# Shaping an antibody against Enhancer of rudimentary homolog

The target is Enhancer of rudimentary homolog from Naegleria: MSKGHSILLVQFEKSAQSRTYFDYESVSEMADGVCKLFERSLKKINSSKSKVQYSVADLHDWIDRLTDITCLTFKDAAYIPHDRDWIKKTVYNHLKKTVEKANKSNNNNN

The starting binder is an antibody Fv: VH: EVQLQQSGAELVRPGASVKLSCTASGFTYTDQYMHWVKQRPEQGLEWIGRIMPRSGLIEYDPSFQGKATITADTSSNTAYLELSSLTSEDTAVYYCTRGIRRYSAIMEYWGQGTSVTVSS VL: DIQMTQSPASLSASVGETVTITCRASGNFFPTFAWYQQKQGKSPQLLVYNDDILADGVPSRFSGSGSGTQYSLKINSLQPEDFGSYYCQHKAFGSPVTFGGGTKLEVK

This is the structural model for those sequences.
């Protein structure tokens, strides 16, 4: 199993039938996957609006409402479990890095 | 054990600015949204906005854009609310609150409130 | 923009009665919901969050219910310490936190 392979365990609703999992090749891909799940939920409700603006605070509020969420990351021949708070922080850091990368490319600072 | 301690009452003149503070102590989790809530005499609660102190993420109610500025200092566990261009409409008690650990938008802990009086 | 309609605005009741306060929101996009009690001269205190979870130390005579756009707070067998003001709170995605207009519960 490759380093950084991540398994996201989610229960969307109170019903156990809403339990599922997603697997990703890296923590960065997992973080992007969480953002995409939220965006899909926004589009489902706002189908007539192609553009839906949201803040990181909105994303955190959405993660709060999920019945359950856990991430397992592969490191040193084992999967390490991470809780909701870790996932919220990881997604924030992912979005922050995306903005910083765009700014460096524009500025040609290195 | 858990406390939100707010700064003391303010008596200010119209057109001035005021900066209120709220210091958090006793929490086992250090990064959570802090909210500010306004209550005018004999009126209900109005949400002003919130900040996630470490990241600096801020959300305001649109009606407080340009009136309120929320900041935080993580080294002192203190959130601030600055109110500008004060009028009699700003006379109120201002509460700081902290979200419950699981649900950032639900206000579990409330400070004692800071009374601001704008005399005109 | 979420509009909160809380009713009734005031309510007179006797100790031992059961009362119900309602709150309606204009939107229901993944809402977070709460009820707060404020006694005269005091800070608000959390009573119930989401639809039915009692905050620590809140007596079981308080109960919440509802979903989506409509929520109720029920107080069974009123006690003297229950008189005061009650506020609902709603937070939907993309909108600010919004409070209901309040319900003043007075002794009859």
């Amino acid at each position: 199993m490759s380093k950084g392979h991540s398994i996201l365990l989610v229960q969307f609703e109170k019903s156990a039938q809403s339990r599922t999992y997603f697997d990703y090749e890296s923590v960065s891909e997992m973080a992007d996957g969480v953002c995409k799940l939220f965006e899909r939920s926004l589009k489902k409700i706002n189908s007539s609006k192609s553009k839906v603006q949201y803040s990181v605070a909105d994303l955190h509020d959405w993660i709060d409402r999920l019945t359950d969420i856990t991430c397992l990351t592969f490191k040193d021949a084992a999967y390490i479990p991470h809780d909701r708070d870790w996932i919220k922080k990881t997604v924030y850091n992912h979005l922050k890095k995306t903005v910083e990368k765009a700014n460096k490319s524009n500025n040609n600072n290195n | 054990e858990v406390q939100l301690q707010q700064s003391g009452a303010e008596l200010v003149r119209p057109g001035a600015s005021v900066k209120l503070s709220c210091t958090a102590s006793g929490f086992t989790y250090t990064d959570q949204y802090m909210h500010w809530v306004k209550q005018r005499p004999e009126q209900g609660l109005e949400w002003i906005g919130r900040i996630m102190p470490r990241s600096g993420l801020i959300e305001y109610d649109p009606s407080f854009q340009g009136k309120a500025t929320i900041t935080a200092d993580t080294s002192s566990n203190t959130a601030y609310l600055e109110l500008s261009s004060l009028t009699s409409e700003d006379t109120a008690v201002y509460y700081c609150t902290r979200g419950i650990r699981r649900y950032s938008a639900i206000m579990e802990y409330w400070g004692q409130g800071t009374s601001v009086t704008v005399s005109s | 923009d979420i509009q909160m309609t809380q009713s009734p605005a005031s309510l007179s009741a006797s100790v031992g009665e059961t009362v119900t306060i309602t709150c309606r929101a204009s939107g229901n996009f993944f809402p977070t919901f709460a009820w707060y009690q404020q006694k005269q001269g005091k800070s608000p205190q959390l009573l119930v969050y989401n639809d039915d979870i009692l905050a620590d130390g809140v007596p079981s005579r308080f109960s919440g219910s509802g979903s989506g756009t409509q929520y109720s707070l029920k107080i069974n067998s009123l006690q003297p310490e229950d008189f005061g003001s009650y506020y609902c709170q709603h937070k939907a995605f993309g909108s600010p936190v919004t409070f209901g207009g309040g319900t003043k519960l007075e002794v009859k």

The site is mostly helical. Target F38, L42, I45 and W62 form a hydrophobic patch beside an acidic stretch of D58, D61 and D64. R65 follows that stretch, and R84, D85, K88, K89 and Y92 make up another flank.

Binder residues carry H: for the heavy chain or L: for the light, numbered sequentially along each chain. Unprefixed residues belong to the target. Every structure and outcome here is computed, with no laboratory measurement behind it.

## H:Y33W and H:R50K

H:Y33 rests against A57 and hydrogen-bonds to H60, while H:R50 forms a salt bridge with D61. Can a larger ring and a different positive side chain do these jobs?

Result: The variant is predicted to bind far worse than the start, which remains the current lead. No reliable pose emerges. These contacts may depend on exact geometry, but the two mutations cannot be judged separately.

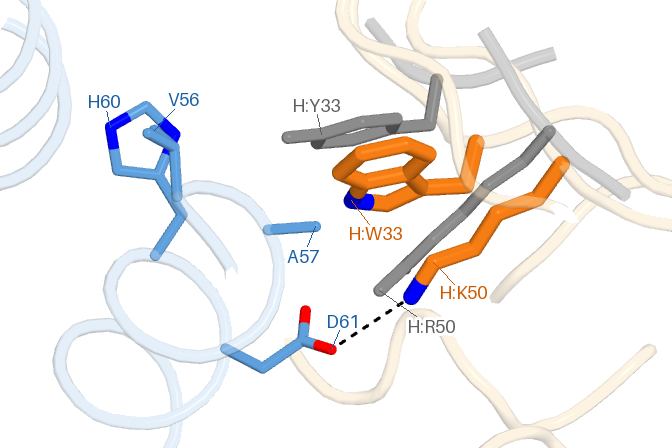
H:Y33W and H:R50K near A57, H60 and D61, with old side chains gray, new ones orange and target residues blue. Here and below, any dashes link polar atoms that lie close in one sampled model; only those that persist from model to model count as bonds in the text.

## H:S104F

H:S104, in CDR-H3, hydrogen-bonds to D64 through its backbone. Does the side chain matter, then?

Result: Phenylalanine is expected to hurt greatly, and the complex becomes uncertain. A bulky ring probably does not fit so near the acidic stretch.

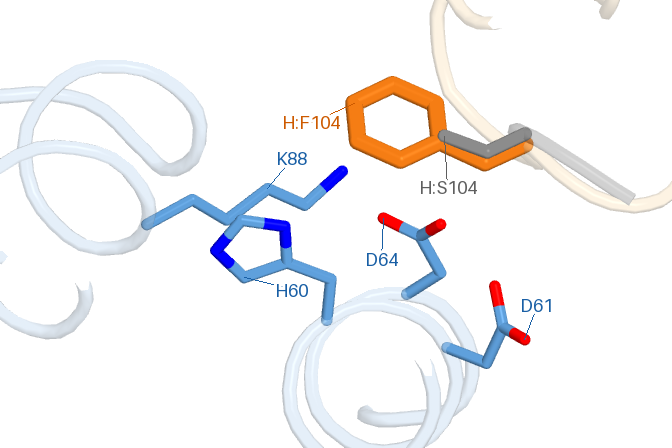
H:S104F beside H60, D61, D64 and K88.

## L:P31K

L:P31, in CDR-L1, makes a backbone hydrogen bond to R65. What happens when a flexible, charged lysine replaces it?

Result: Predicted binding is about the same, so proline stays. The hydrogen bond survives, as one made by the backbone can.

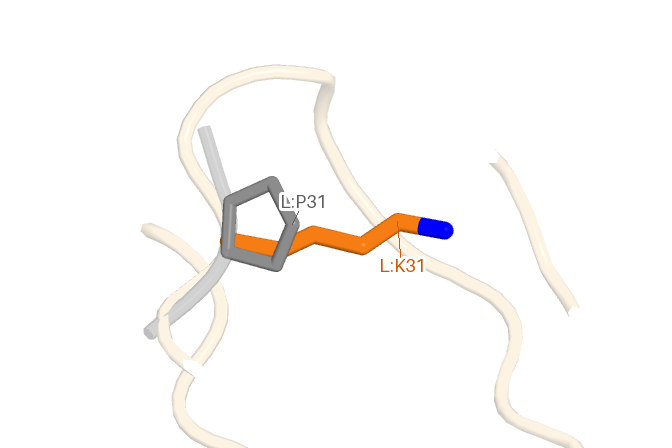
L:P31K, with no target residue near enough to draw.

## L:N50L and L:F93N

L:N50, in CDR-L2, has no consistent partner, whereas L:F93, in CDR-L3, lies against F38. What if the first turns hydrophobic and the second polar?

Result: This is expected to be a much weaker binder, with no dependable placement on the target. Asparagine plausibly suits the hydrophobic patch poorly, although L:N50L may contribute too.

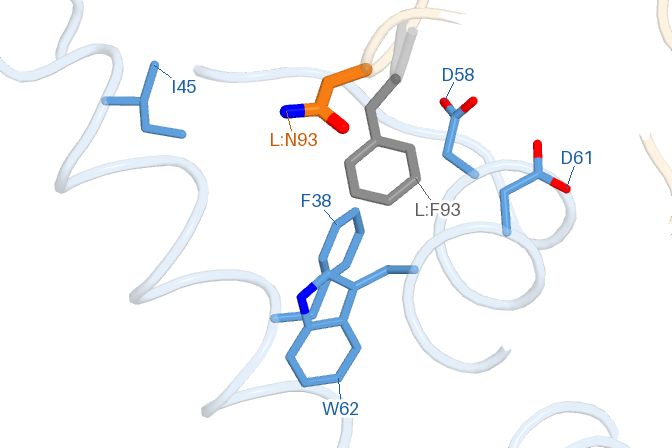
L:F93N, laid onto the earlier pose, near F38, I45, D58 and W62.

## L:N50F

Now the unpartnered L:N50 changes alone. What does an aromatic ring do here?

Result: It is predicted to impair binding, so the start is still the current lead. The pose is too uncertain for contacts to explain why.

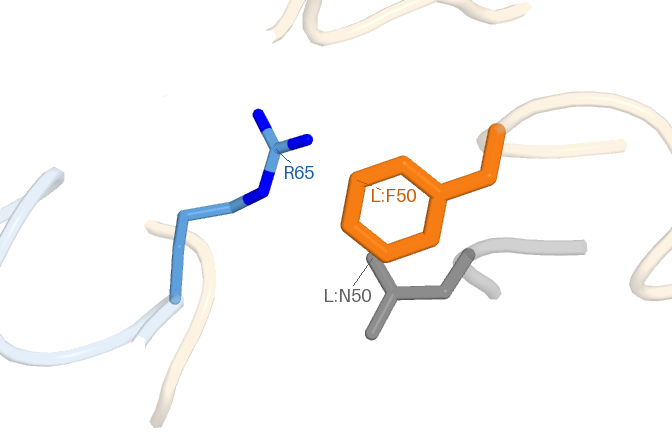
L:N50F near R65.

## H:Y33D and H:Y103N

H:Y33 meets A57 and H60, and H:Y103 leans on D64. How do smaller polar residues compare with these tyrosines?

Result: The variant is predicted to bind worse and has no well-defined pose. Both replacements of H:Y33 have accompanied losses, hinting that its ring and hydroxyl fit this spot, but neither is tested alone.

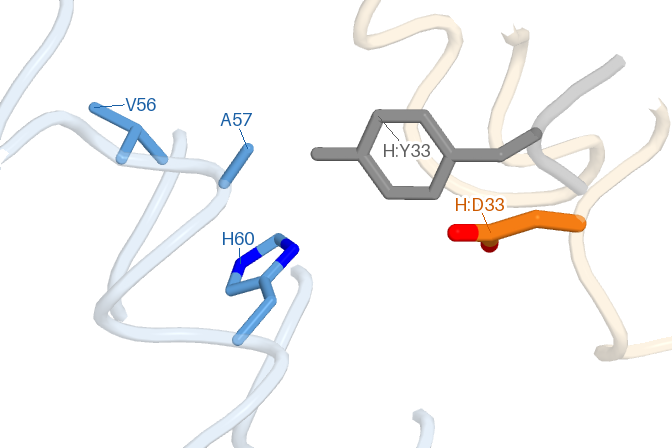
H:Y33D near V56, A57 and H60.

## H:S55T and L:F29L

H:S55, in CDR-H2, touches Y92, and L:F29, in CDR-L1, covers L42 and I45. What follows from adding a methyl group to one and trimming the other?

Result: The pair is predicted to improve binding and becomes the current lead. H:T55 stays against Y92, while L:L29 keeps I45 but not L42. Threonine may offer the tyrosine more surface, or leucine may fit more easily; the credit cannot be divided.

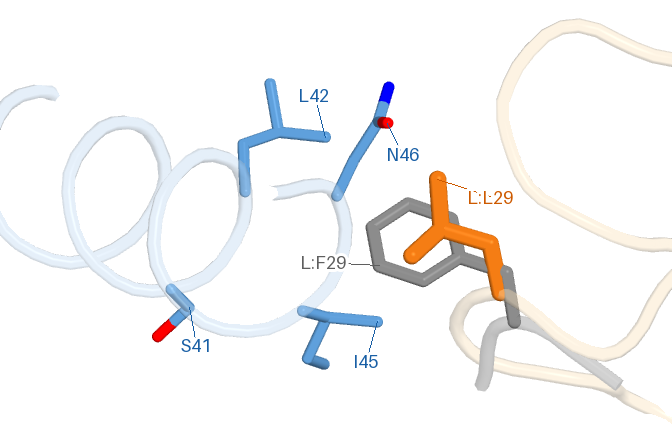
L:F29L beside S41, L42, I45 and N46.

## L:P31Q

L:P31 still holds R65 through its backbone. Will neutral glutamine behave as lysine does?

Result: Glutamine is expected to hurt and is dropped. The backbone bond persists, and H:D31 gains a contact with K89, so the contacts do not explain the loss.

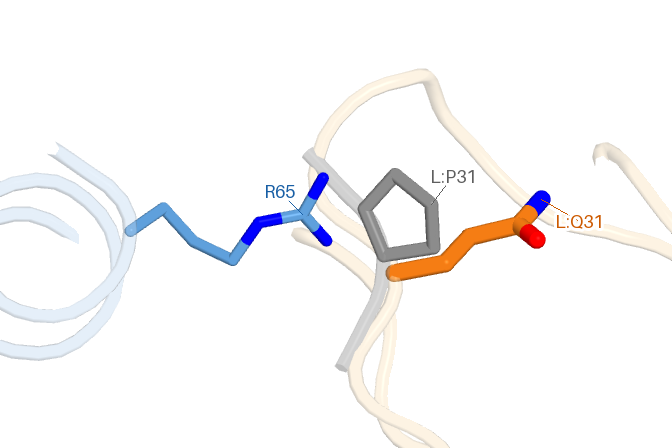
L:P31Q near R65.

## H:M52Y and L:F93V

H:M52, in CDR-H2, makes no lasting contact. In the current lead, L:F93 touches F38, L42, Y54 and D58. What comes of adding a ring at one position and removing one at the other?

Result: The variant is expected to be a stronger binder and takes over as the current lead. H:Y52 reaches H60, and L:V93 retains F38, L42 and D58. Elsewhere, L:L29 picks up L42, N46 and V52, and H:E59 no longer sits near the like-charged D61. Tyrosine may fill a gap while valine lets the light chain settle, though neither is tested alone.

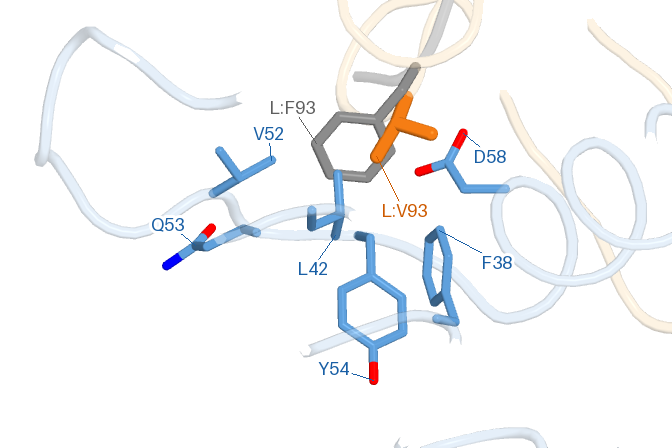
L:F93V among F38, L42, Y54 and D58.

## H:R50E and H:A105K

H:R50 pairs with D61, which H:A105 only grazes. What if the first reverses its charge and the second becomes positive?

Result: Binding is predicted to be essentially unchanged, and neither mutation is kept. H:E50 just reaches A57, and H:K105 brushes A57 and D61. The salt bridge and some D64 contacts go, but H:Y33 packs against H60, H:Y52 meets K88, and H:E59 escapes D58. These changes may offset one another; in this combination the bridge appears dispensable.

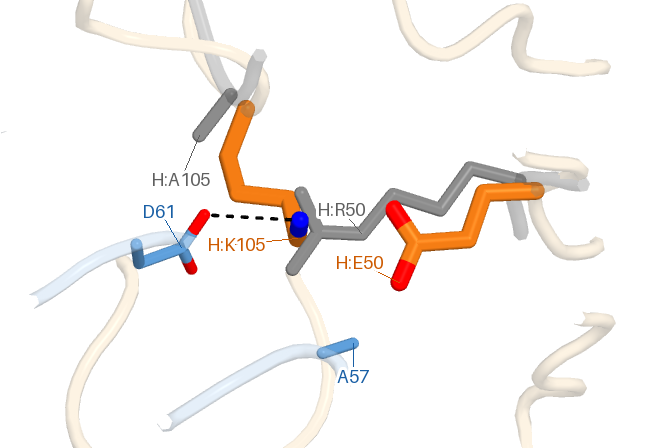
H:R50E and H:A105K near A57 and D61.

## H:R102Y and L:P31S

H:R102, in CDR-H3, hydrogen-bonds to the backbone of D64 and L66 and lies against R84 despite their shared charge. L:P31 bonds to R65. How do tyrosine and serine fare?

Result: They are predicted to impair binding severely. The pose shifts, putting H:Y102 on F38, S41, I45 and W62. L:S31 has no regular partner, L:L29 loses L42 and I45, and L:F30 loses S41. The arginine may help hold the binder in position, although serine could share the blame.

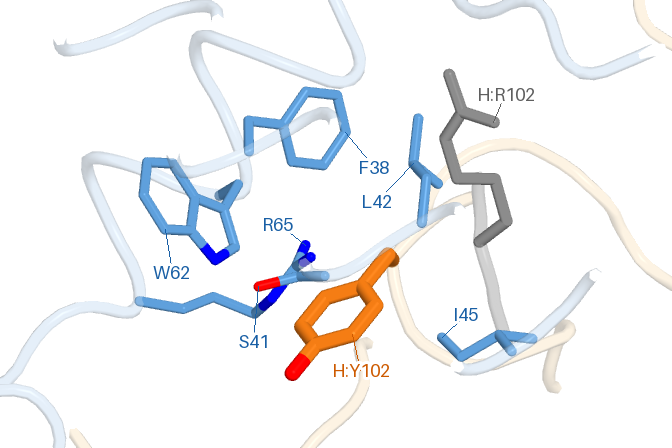
H:R102Y near F38, S41, I45 and W62, with the old binder laid onto the new pose.

## L:F30W and L:V93P

L:F30 nestles among F38, S41, L42, I45, W62 and R65, while L:V93 touches F38, L42 and D58. How does the patch receive a larger ring and a proline?

Result: Much worse binding is predicted. L:W30 loses F38 and R65, L:P93 keeps only D58, and L:L29 lets go of L42, N46 and V52. The extra bulk, the constrained backbone or both probably disturb the light chain's fit.

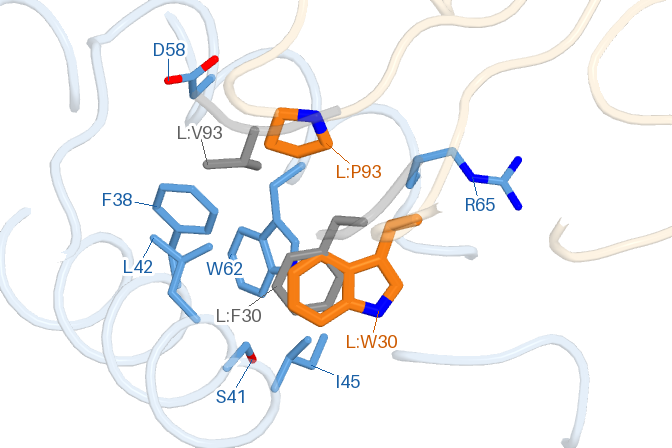
L:F30W and L:V93P with F38, L42, I45, D58 and W62.

## H:Y103Q

H:Y103 rests its ring on D64. What changes with glutamine there?

Result: Predicted binding hardly moves, and the current lead stands. H:Q103 only skims D64. The L:K91 bridge to D61 is among the contacts lost, while H:Y33 gains packing with H60 and H:R54 with D85. The ring seems unnecessary.

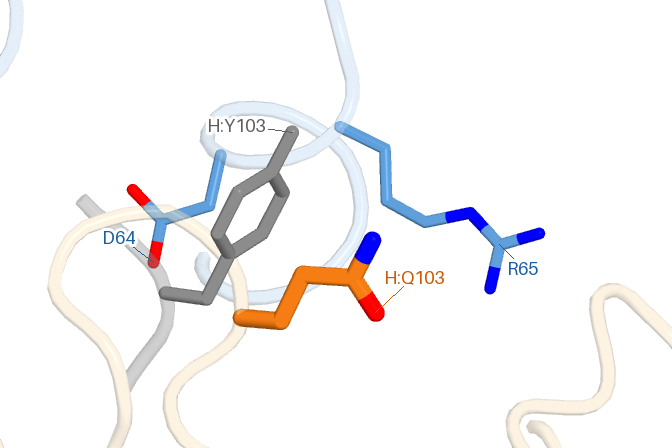
H:Y103Q beside D64 and R65.

## H:Y103E

The same H:Y103, lying on D64, now becomes glutamate. What does a negative charge do here?

Result: It is expected to help, and this variant becomes the current lead. H:E103 lies along R65 and forms a salt bridge with it. H:Q32 gains a hydrogen bond to D64 as H:S104 loses its own. Since the similarly sized glutamine makes little difference, charge pairing is the likely cause.

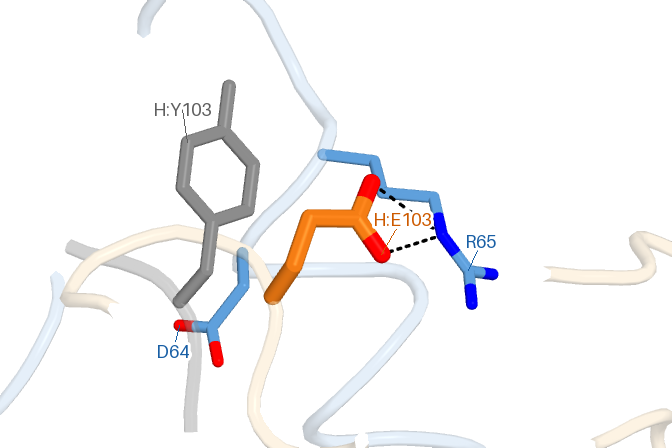
H:Y103E beside D64 and R65.

## H:R102L and L:L29H

H:R102 now bonds to the backbone of D64, L66 and T67, and L:L29 touches I45, N46 and V52. Can leucine and histidine take their places?

Result: The variant is predicted to bind far worse, with no trustworthy pose. Leucine's side chain cannot donate hydrogen bonds, and histidine is more polar than the residue it replaces. Either could be responsible.

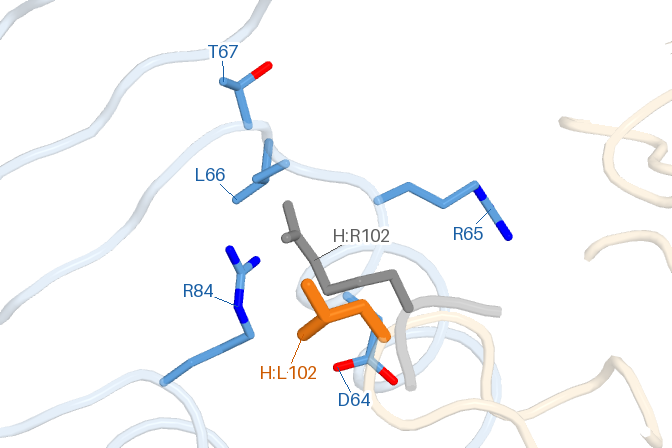
H:R102L near D64, L66, T67 and R84.

## H:R54K and H:S104I

H:R54, in CDR-H2, lies against D85 and K89, while H:S104 lightly contacts D61 and D64. What do lysine and a branched isoleucine bring?

Result: A far weaker binder is expected. H:K54 scarcely reaches D85, and H:I104 presses on D61 and R65. The binder shifts, breaking the H:Q32 bond to D64 and the H:Y33 bond to H60, along with its packing on A57. As with phenylalanine, bulk at H:104 is a plausible cause, though lysine may add to it.

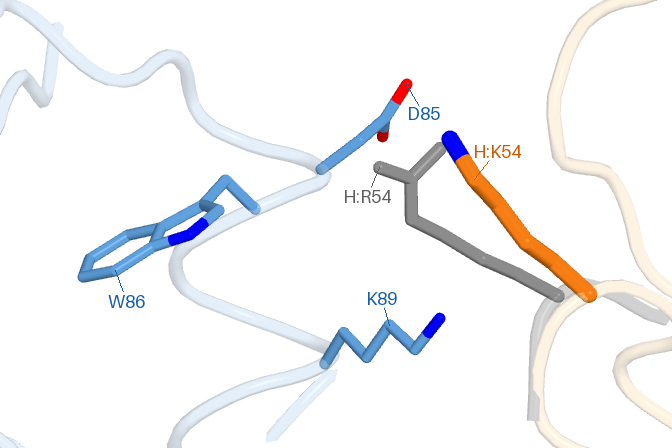
H:R54K near D85, W86 and K89.

## H:D31S and H:R102Y

H:D31 sits near the like-charged D85, and H:R102 near the like-charged R84 while bonding to the target backbone. What happens when both binder charges go?

Result: The pair is predicted to impair binding greatly and is not kept. H:S31 touches D85 and H:Y102 stays against R84, but the arginine's backbone bonds vanish. D64 trades its bond with H:Q32 for one with H:S104. The lost bonds probably outweigh any relief from repulsion.

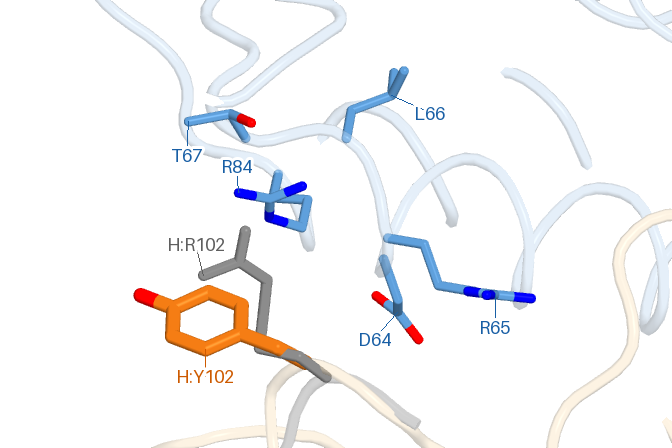
H:R102Y near D64, L66, T67 and R84.

## What this target wants from a binder

The best design carries H:M52Y, H:S55T, H:Y103E, L:F29L and L:F93V. It is predicted to bind far better than the start, with a confidently modelled interface.

Its sequence is: VH: EVQLQQSGAELVRPGASVKLSCTASGFTYTDQYMHWVKQRPEQGLEWIGRIYPRTGLIEYDPSFQGKATITADTSSNTAYLELSSLTSEDTAVYYCTRGIRRESAIMEYWGQGTSVTVSS VL: DIQMTQSPASLSASVGETVTITCRASGNLFPTFAWYQQKQGKSPQLLVYNDDILADGVPSRFSGSGSGTQYSLKINSLQPEDFGSYYCQHKAVGSPVTFGGGTKLEVK

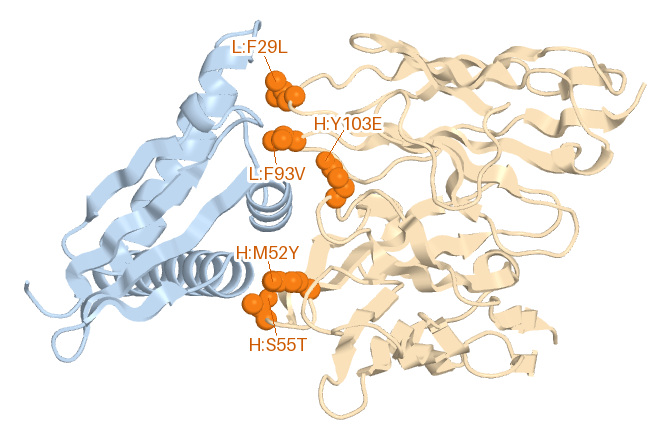
The final complex, with the target pale blue, the binder pale orange and side chains that differ from the start as orange spheres.

On the hydrophobic patch, the predictions favor phenylalanine at L:30, flanked by smaller nonpolar residues, leucine at L:29 and valine at L:93. Nearby, L:K91 and the backbone of L:G94 engage D58.

In CDR-H3 they favor arginine at H:102 to bond with the target backbone, glutamate at H:103 to pair with R65, and a small serine at H:104. Every variant lacking H:R102 is predicted to bind far worse, though each carries a second mutation.

Around H60 they favor tyrosines at H:33 and H:52, with H:T55 and H:L57 against Y92. H:R101 pairs with D85 and H:R50 with D61, although the latter appears replaceable when H:A105K comes along.

The predictions argue against bulk at H:104, hydrophobic replacements at L:50 and glutamine at L:31. From paired mutations only, they also disfavor tryptophan at L:30, histidine at L:29, and asparagine or proline at L:93. A like charge nearby is not sufficient reason to remove a residue whose hydrogen bonds may be holding the interface together.